# Substitutions in a minibinder against an Exiguobacterium phosphoesterase domain

The surface covered by the binder consisted mostly of loops, in which acidic residues, lysines and histidines lay among aromatic and aliphatic side chains. It belonged to a calcineurin-like phosphoesterase domain-containing protein from Exiguobacterium, and the binder was a helical miniprotein of 63 residues. All structures and binding effects described here were computed rather than measured.

Target sequence: MKLAIISDPHGSFDDLKAVLESVRRETEHILCLGDLYECHIGKKRRNERFHEVSDVVTYDPDYEALLTFPSLRGNQEERIDEVLVVSHPVKTRIALLPEQTTLDEALFLHGHQVKWSPDWEPLVEKGKYPLVFIGHSHIPGIYRKGRSIPWEIGQPFVLKKKRYVINVGAVIFDREWCLYDTKTRTVTRMKA

Starting design: SKREAFRDLYQRLDLDDPDQVRRVMLPVVAAGDPDVDRLLRITLRDFLGEEGDELAAEILAAR

This is the structural model for those sequences.
Amino acid sequence: MKLAIISDPHGSFDDLKAVLESVRRETEHILCLGDLYECHIGKKRRNERFHEVSDVVTYDPDYEALLTFPSLRGNQEERIDEVLVVSHPVKTRIALLPEQTTLDEALFLHGHQVKWSPDWEPLVEKGKYPLVFIGHSHIPGIYRKGRSIPWEIGQPFVLKKKRYVINVGAVIFDREWCLYDTKTRTVTRMKA
Amino acid sequence: SKREAFRDLYQRLDLDDPDQVRRVMLPVVAAGDPDVDRLLRITLRDFLGEEGDELAAEILAAR
Repeated sequence: MKLAIISDPHGSFDDLKAVLESVRRETEHILCLGDLYECHIGKKRRNERFHEVSDVVTYDPDYEALLTFPSLRGNQEERIDEVLVVSHPVKTRIALLPEQTTLDEALFLHGHQVKWSPDWEPLVEKGKYPLVFIGHSHIPGIYRKGRSIPWEIGQPFVLKKKRYVINVGAVIFDREWCLYDTKTRTVTRMKA
Repeated sequence: SKREAFRDLYQRLDLDDPDQVRRVMLPVVAAGDPDVDRLLRITLRDFLGEEGDELAAEILAAR
């Protein structure tokens, strides 16, 4: 099957709409790795608690209407849930987002759970799943044994070795995503 | 690498002083490296939230 892996739309209606249009030309199967929203509250203020939704996150019904696909929970969702102390549909959606999911040999997570080098390269420990798909850094890349591999936009990369980490990049600003073909074991760096 | 260069400059940033951040990062982003732009956005948003997004956009627009 062909799976479109998107990540990090951060509440951008225009960027998400453009990416979804591009994805639908390739496949019906979509997974978002999280950061669906943009929390207005940075790490500096994470100990504060807020009773007004608009102080924490923009809730836009047109954006919500685009969220028709499965998603994981990112660090933006964690922070919104942490600092917003009122009931609201945005918290209801966040509560239902899983931390990770799997498909065959592949593990999917947002990526805030893994360690990152000072250069923002993922330091993923060997685990049960040979393939690990992440976002979080907004920097698309393929990694093997801790080193990045060249990955050109539009060029299918055949995953010939056992283990890889794939960063799918971000929907916001750059409109980047990954097409994963499980039958050919290829990943393609996409840009809408 | 450009990521290593950003890391070295990032250690010099005072994230409580937007003018200092602007002054340090403006020449760094002038080269137009998209990886540096992404790192700037992520770093400022993560620490400052919406104010960080605004600062990053200002710096990138001013180059």

## 1. R22W+R38A+E50P

Binder Arg22, in helix 2, had no lasting contact with the target. Arg38, in helix 3, lay against target Ile139 and formed salt bridges with Asp174 and Glu176, while the backbone of binder Glu50, in helix 4, hydrogen-bonded to that of target His40. The mutant ranked worse than the starting design and could not be placed reliably. Alanine cannot form salt bridges and proline constrains the backbone, but their effects were not separable here.

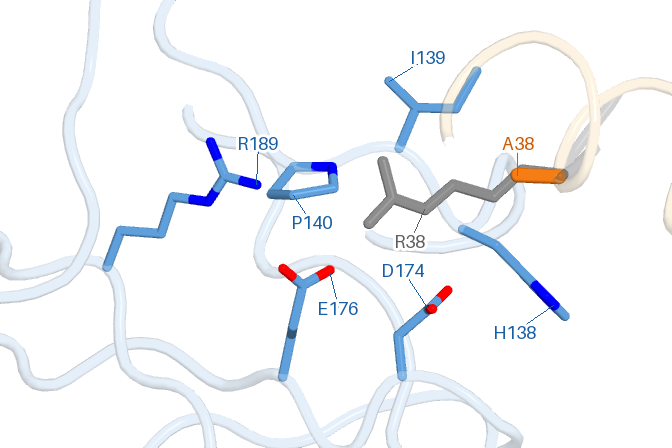
R38A, with the mutant overlaid on the earlier design's pose, showing the old side chain in gray, the new one in orange, and target residues including Ile139, Asp174 and Glu176 in blue. Dashes in these pictures mark polar contacts in a single prediction; a bond that most other predictions lack is treated as absent in the text.

## 2. E50N

Besides its backbone hydrogen bond, binder Glu50 rested against target His40. With asparagine there, predicted affinity stayed close to that of the starting design, which was retained. Asn50 kept both contacts and added another hydrogen bond to His40, suggesting that the backbone mattered more than the side chain.

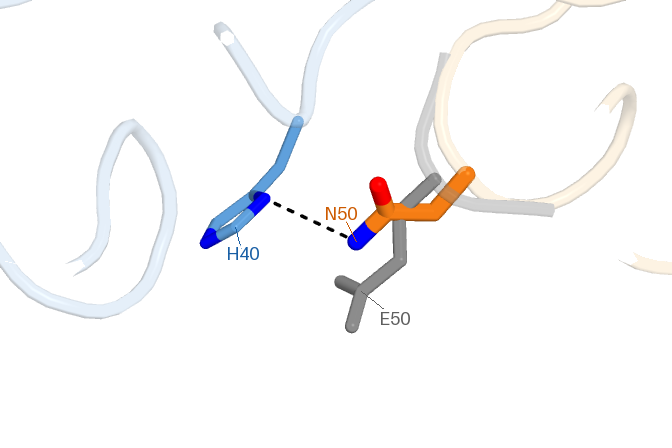
E50N beside target His40.

## 3. L48R

Binder Leu48, at the end of helix 3, only grazed target His40, Gly42 and Lys44. The arginine mutant was predicted to bind more weakly than the starting design, and its position on the target was uncertain. Such marginal contacts did not explain the loss.

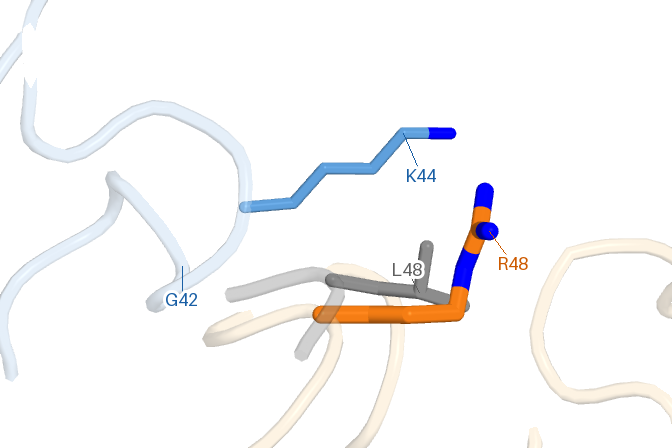
L48R with target Gly42 and Lys44.

## 4. I42L

Binder Ile42, midway along helix 3, nestled against target Trp120, Ser137 and His138. The leucine mutant ranked about level with the starting design and was not kept. Leu42 still reached Trp120 and Ser137 but not His138, and binder Arg41 gained a salt bridge to target Asp174. The site apparently tolerated another aliphatic side chain of the same size.

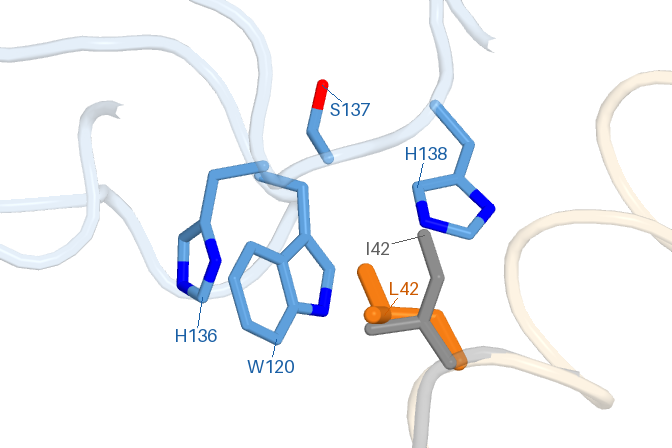
I42L among target Trp120, His136, Ser137 and His138.

## 5. R38Q

Glutamine replaced binder Arg38, the helix 3 partner of target Ile139, Asp174 and Glu176. Predicted affinity fell relative to the starting design, and no dependable binding geometry emerged. Because glutamine is polar but neutral, this single substitution suggested that pairing a positive charge with the two carboxylates helped to anchor the binder, despite the nearby target Arg189.

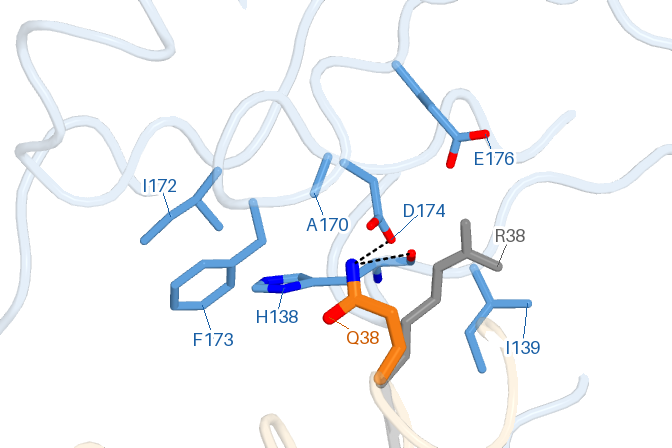
R38Q with target residues including His138, Ile139, Asp174 and Glu176.

## 6. E4V

In helix 1, binder Glu4 lay close to target Asp119. The valine mutant was predicted to bind more tightly than the starting design and became the best design so far. Val4 packed against Asp119, and binder Asp35 came into contact with target Ile139. The gain probably came from exchanging repulsion between two carboxylates for a small, uncharged contact.

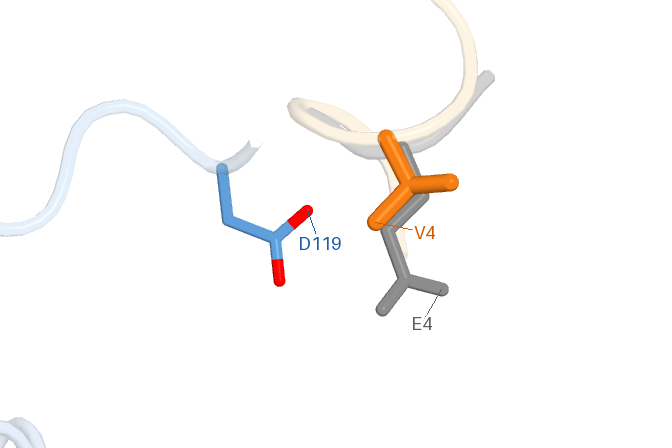
E4V beside target Asp119.

## 7. D53A

Binder Asp53, in helix 4, sat near target Glu38. Alanine at this position scored far above the E4V design, and both substitutions were carried forward. Ala53 hardly reached Glu38, so the benefit most likely lay in removing a negative charge from beside an acidic target residue.

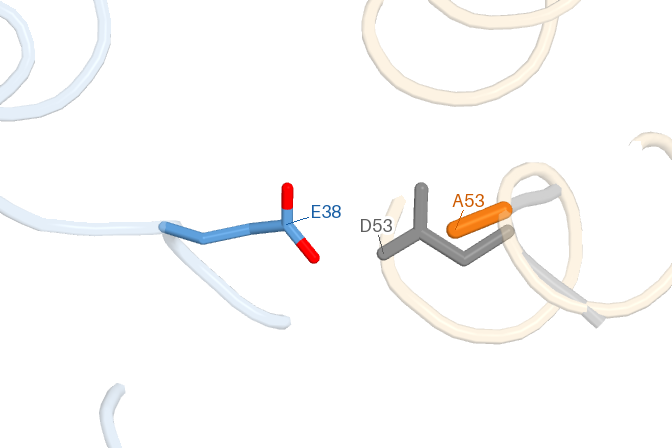
D53A beside target Glu38.

## 8. E50Q

Glutamine was placed at binder position 50, where glutamate had contacted target His40. Predicted affinity was essentially unchanged, leaving E4V+D53A as the best design so far. Gln50 preserved the packing and the backbone hydrogen bond. As with asparagine, the negative charge appeared dispensable.

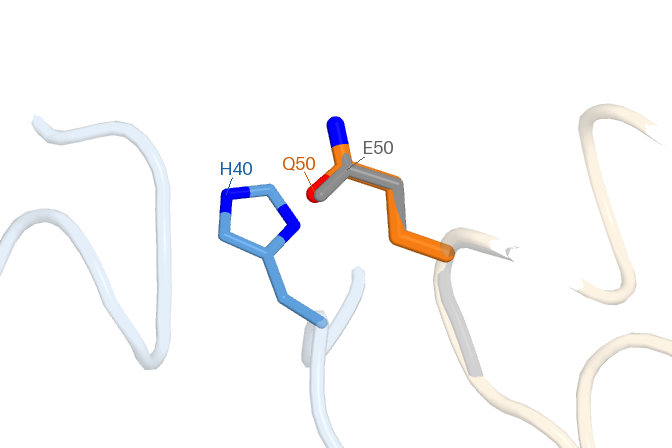
E50Q beside target His40.

## 9. L48R

Arginine again replaced binder Leu48, which brushed target His40, Gly42 and Lys44, this time in the E4V+D53A background. The mutant ranked far worse than that design. Arg48 only skimmed His40 and Gly42. Elsewhere, binder Arg3 and Arg41 gained salt bridges, but binder Asp35 and Arg38 lost their packing against target Ile139 and His138, respectively. The leucine may have helped to position helix 3 through the binder's own packing, and a positive charge near target Lys44 may have added to the cost.

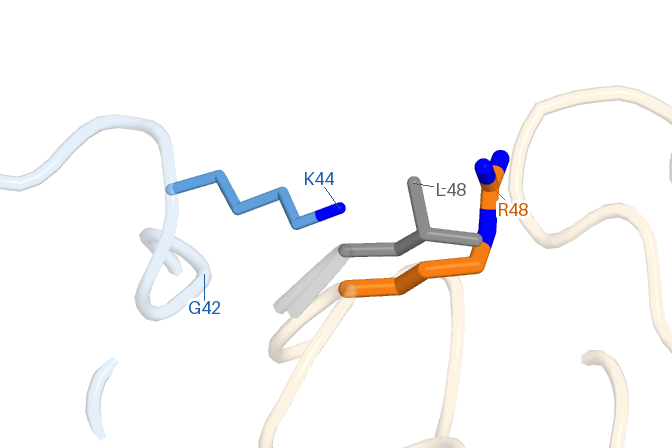
L48R with target Gly42 and Lys44.

## 10. A61R

Binder Ala61, near the end of helix 4, made no persistent contact with the target. The arginine mutant scored alongside the best design so far and was not adopted. Arg61 also stayed clear of the interface, which probably explained the lack of effect.

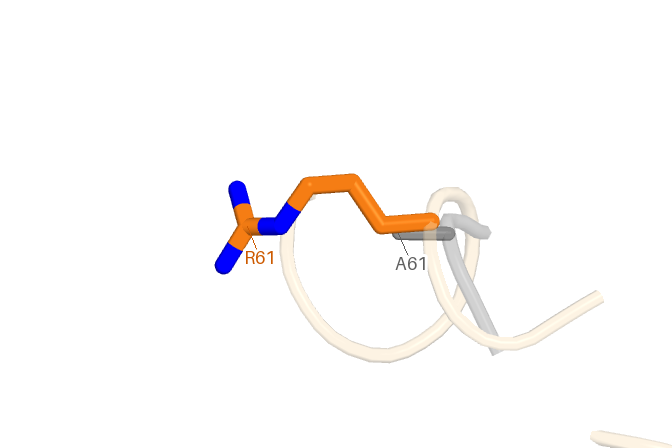
A61R, with no target residue near enough to be drawn.

## 11. S1Y+I42H+F47W

The binder's N-terminal Ser1 lightly touched target Asp119. In helix 3, Ile42 met target Trp120, Ser137 and His138, while binder Phe47 leaned on target Lys44 and formed backbone hydrogen bonds with Lys43 and Lys44. The combination was predicted to bind far worse than the best design so far.

Tyr1 had no stable contact, whereas Trp47 kept the backbone bonds and packed against both lysines. His42 retained Trp120 but traded Ser137 and His138 for target His136, hydrogen-bonding to its backbone. A polar ring in place of an aliphatic side chain was a plausible cause, although none of the three substitutions was tested alone.

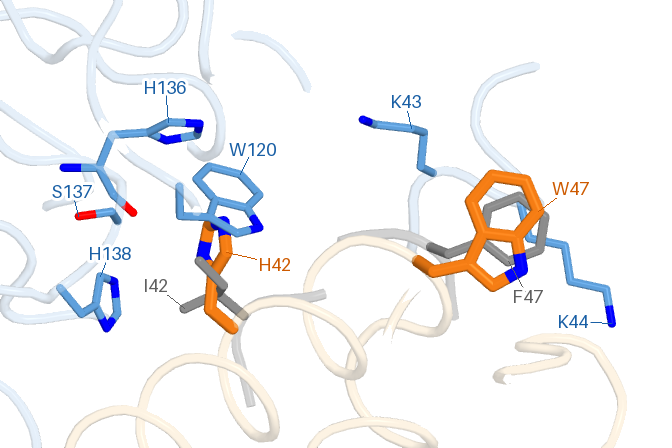
I42H and F47W with target Lys43, Lys44, Trp120, His136, Ser137 and His138.

## 12. R3I+T43N+E54A

Binder Arg3, in helix 1, lay against target Asp119 and Ile139 and hydrogen-bonded to the Asp119 backbone. Binder Thr43, in helix 3, scarcely reached target Trp120, and Glu54, in helix 4, had no regular partner on the target. Predicted affinity rose over that of E4V+D53A, and all three substitutions joined the best design so far.

Ile3 packed against Asp119 and Trp120, while Asn43 remained marginal and Ala54 stayed out of contact. Binder Val4 also reached target Pro118, and binder Glu50 gained a hydrogen bond to target His40. Nonpolar packing on the tryptophan may have contributed, but the gain could be assigned only to the set.

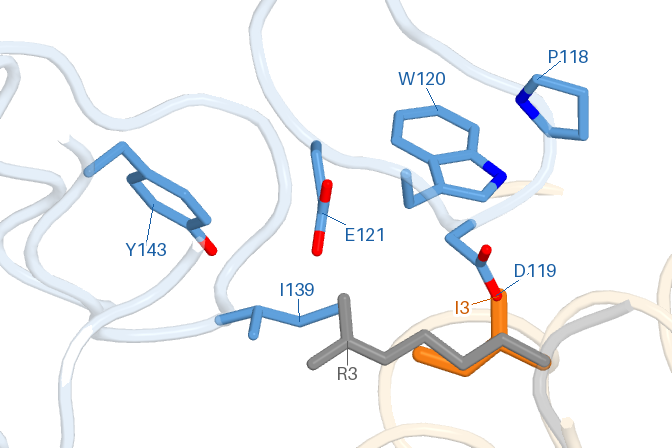
R3I with target residues including Pro118, Asp119, Trp120 and Ile139.

## 13. L39V+I42Q+N43A

All three substituted residues lay in binder helix 3 and touched target Trp120, Asn43 only faintly. Leu39 also reached target Ile139, and Ile42 reached target Ser137 and His138. The mutant scored far below the best design so far.

Val39 lost Ile139, and Ala43 made no lasting contact. Gln42 left Trp120 while forming hydrogen bonds to target His138 and the His136 backbone. The new polar bonds seemingly failed to repay the lost hydrophobic packing, though each substitution's share was unknown.

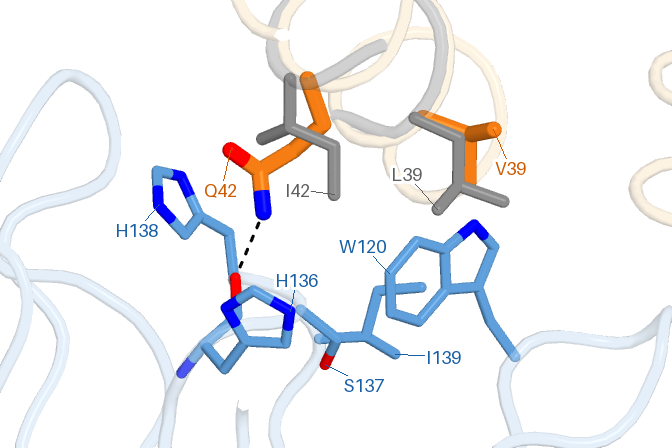
I42Q and L39V with target Trp120, His136, Ser137, His138 and Ile139.

## 14. F47D

Aspartate replaced binder Phe47, which rested on target Lys44 and bonded through its backbone to Lys43 and Lys44. The mutant was predicted to bind about as well as the best design so far, which remained in place. Of those contacts, Asp47 kept only the bond to Lys43. The aromatic ring thus seemed unnecessary, perhaps because attraction to the lysines offset the lost contacts.

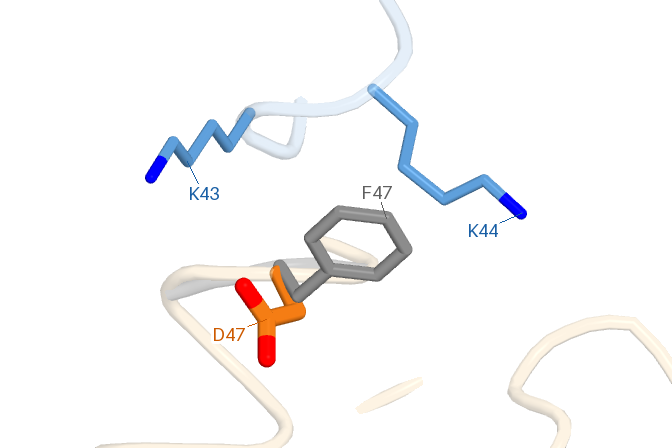
F47D beside target Lys43 and Lys44.

## 15. D35M+R38H+L48N

In binder helix 3, Asp35 touched target Ile139, Arg38 engaged target His138, Ile139, Asp174 and Glu176, and Leu48 skirted target His40, Gly42 and Lys44. Predicted affinity fell sharply against the best design so far, and the mutant had no well-defined placement. Histidine is shorter than arginine and usually neutral, so weakened charge pairing was a likely factor. Replacing Leu48 had also been costly on its own, however, and the effect of Met35 was unresolved.

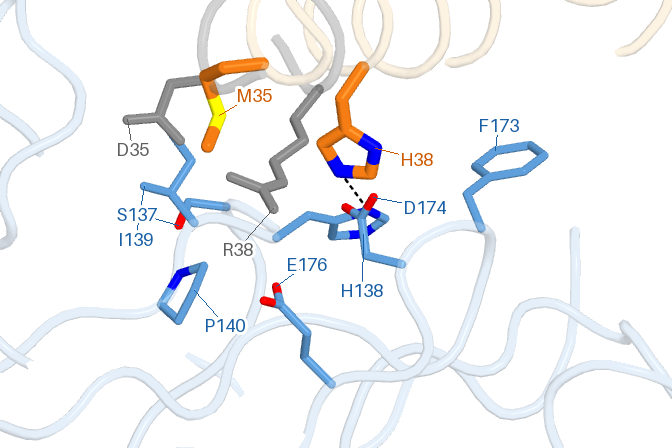
R38H and D35M with target residues including His138, Ile139, Asp174 and Glu176.

## The final design and the preferences of the target

The best design overall was mutant 12, which carried R3I+E4V+T43N+D53A+E54A. It ranked far better than the starting design, and its interface was predicted with confidence.

Final sequence: SKIVAFRDLYQRLDLDDPDQVRRVMLPVVAAGDPDVDRLLRINLRDFLGEEGAALAAEILAAR

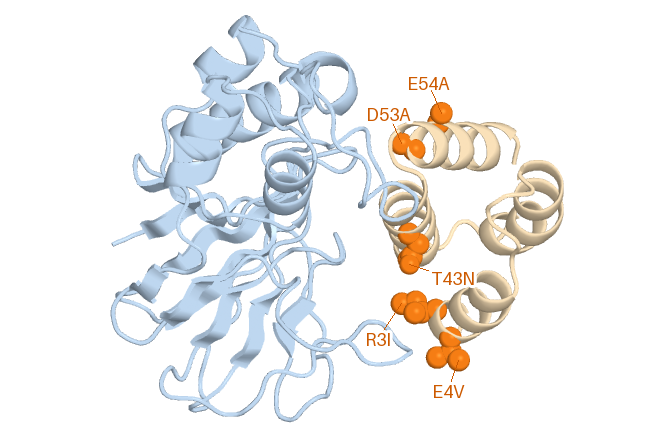
The whole final complex, with the target in pale blue, the binder in pale orange and the side chains that differ from the start as orange spheres.

The predictions favored an interface carried by binder helix 3. Arginine was preferred at position 38, opposite target Asp174 and Glu176, and every mutant lacking it lost a reliable placement. Aliphatic side chains suited the patch around target Trp120 and Ile139, with leucine at binder position 39 and isoleucine or leucine at 42. Combinations that shortened the former or made the latter polar ranked far worse.

Around this center, the final model retained salt bridges from binder Asp16, Arg45 and Asp46 to target Lys44, Glu38 and Lys43, respectively, although these positions were never varied. Binder positions 47 and 50 made backbone hydrogen bonds and tolerated some change of side chain, and isoleucine at position 3 was favored as part of a combination.

Uncharged side chains were preferred at binder positions 4 and 53, where valine and alanine faced target Asp119 and Glu38. The predictions argued most clearly against acidic residues at those two positions, against arginine in place of Leu48, and against giving up Arg38.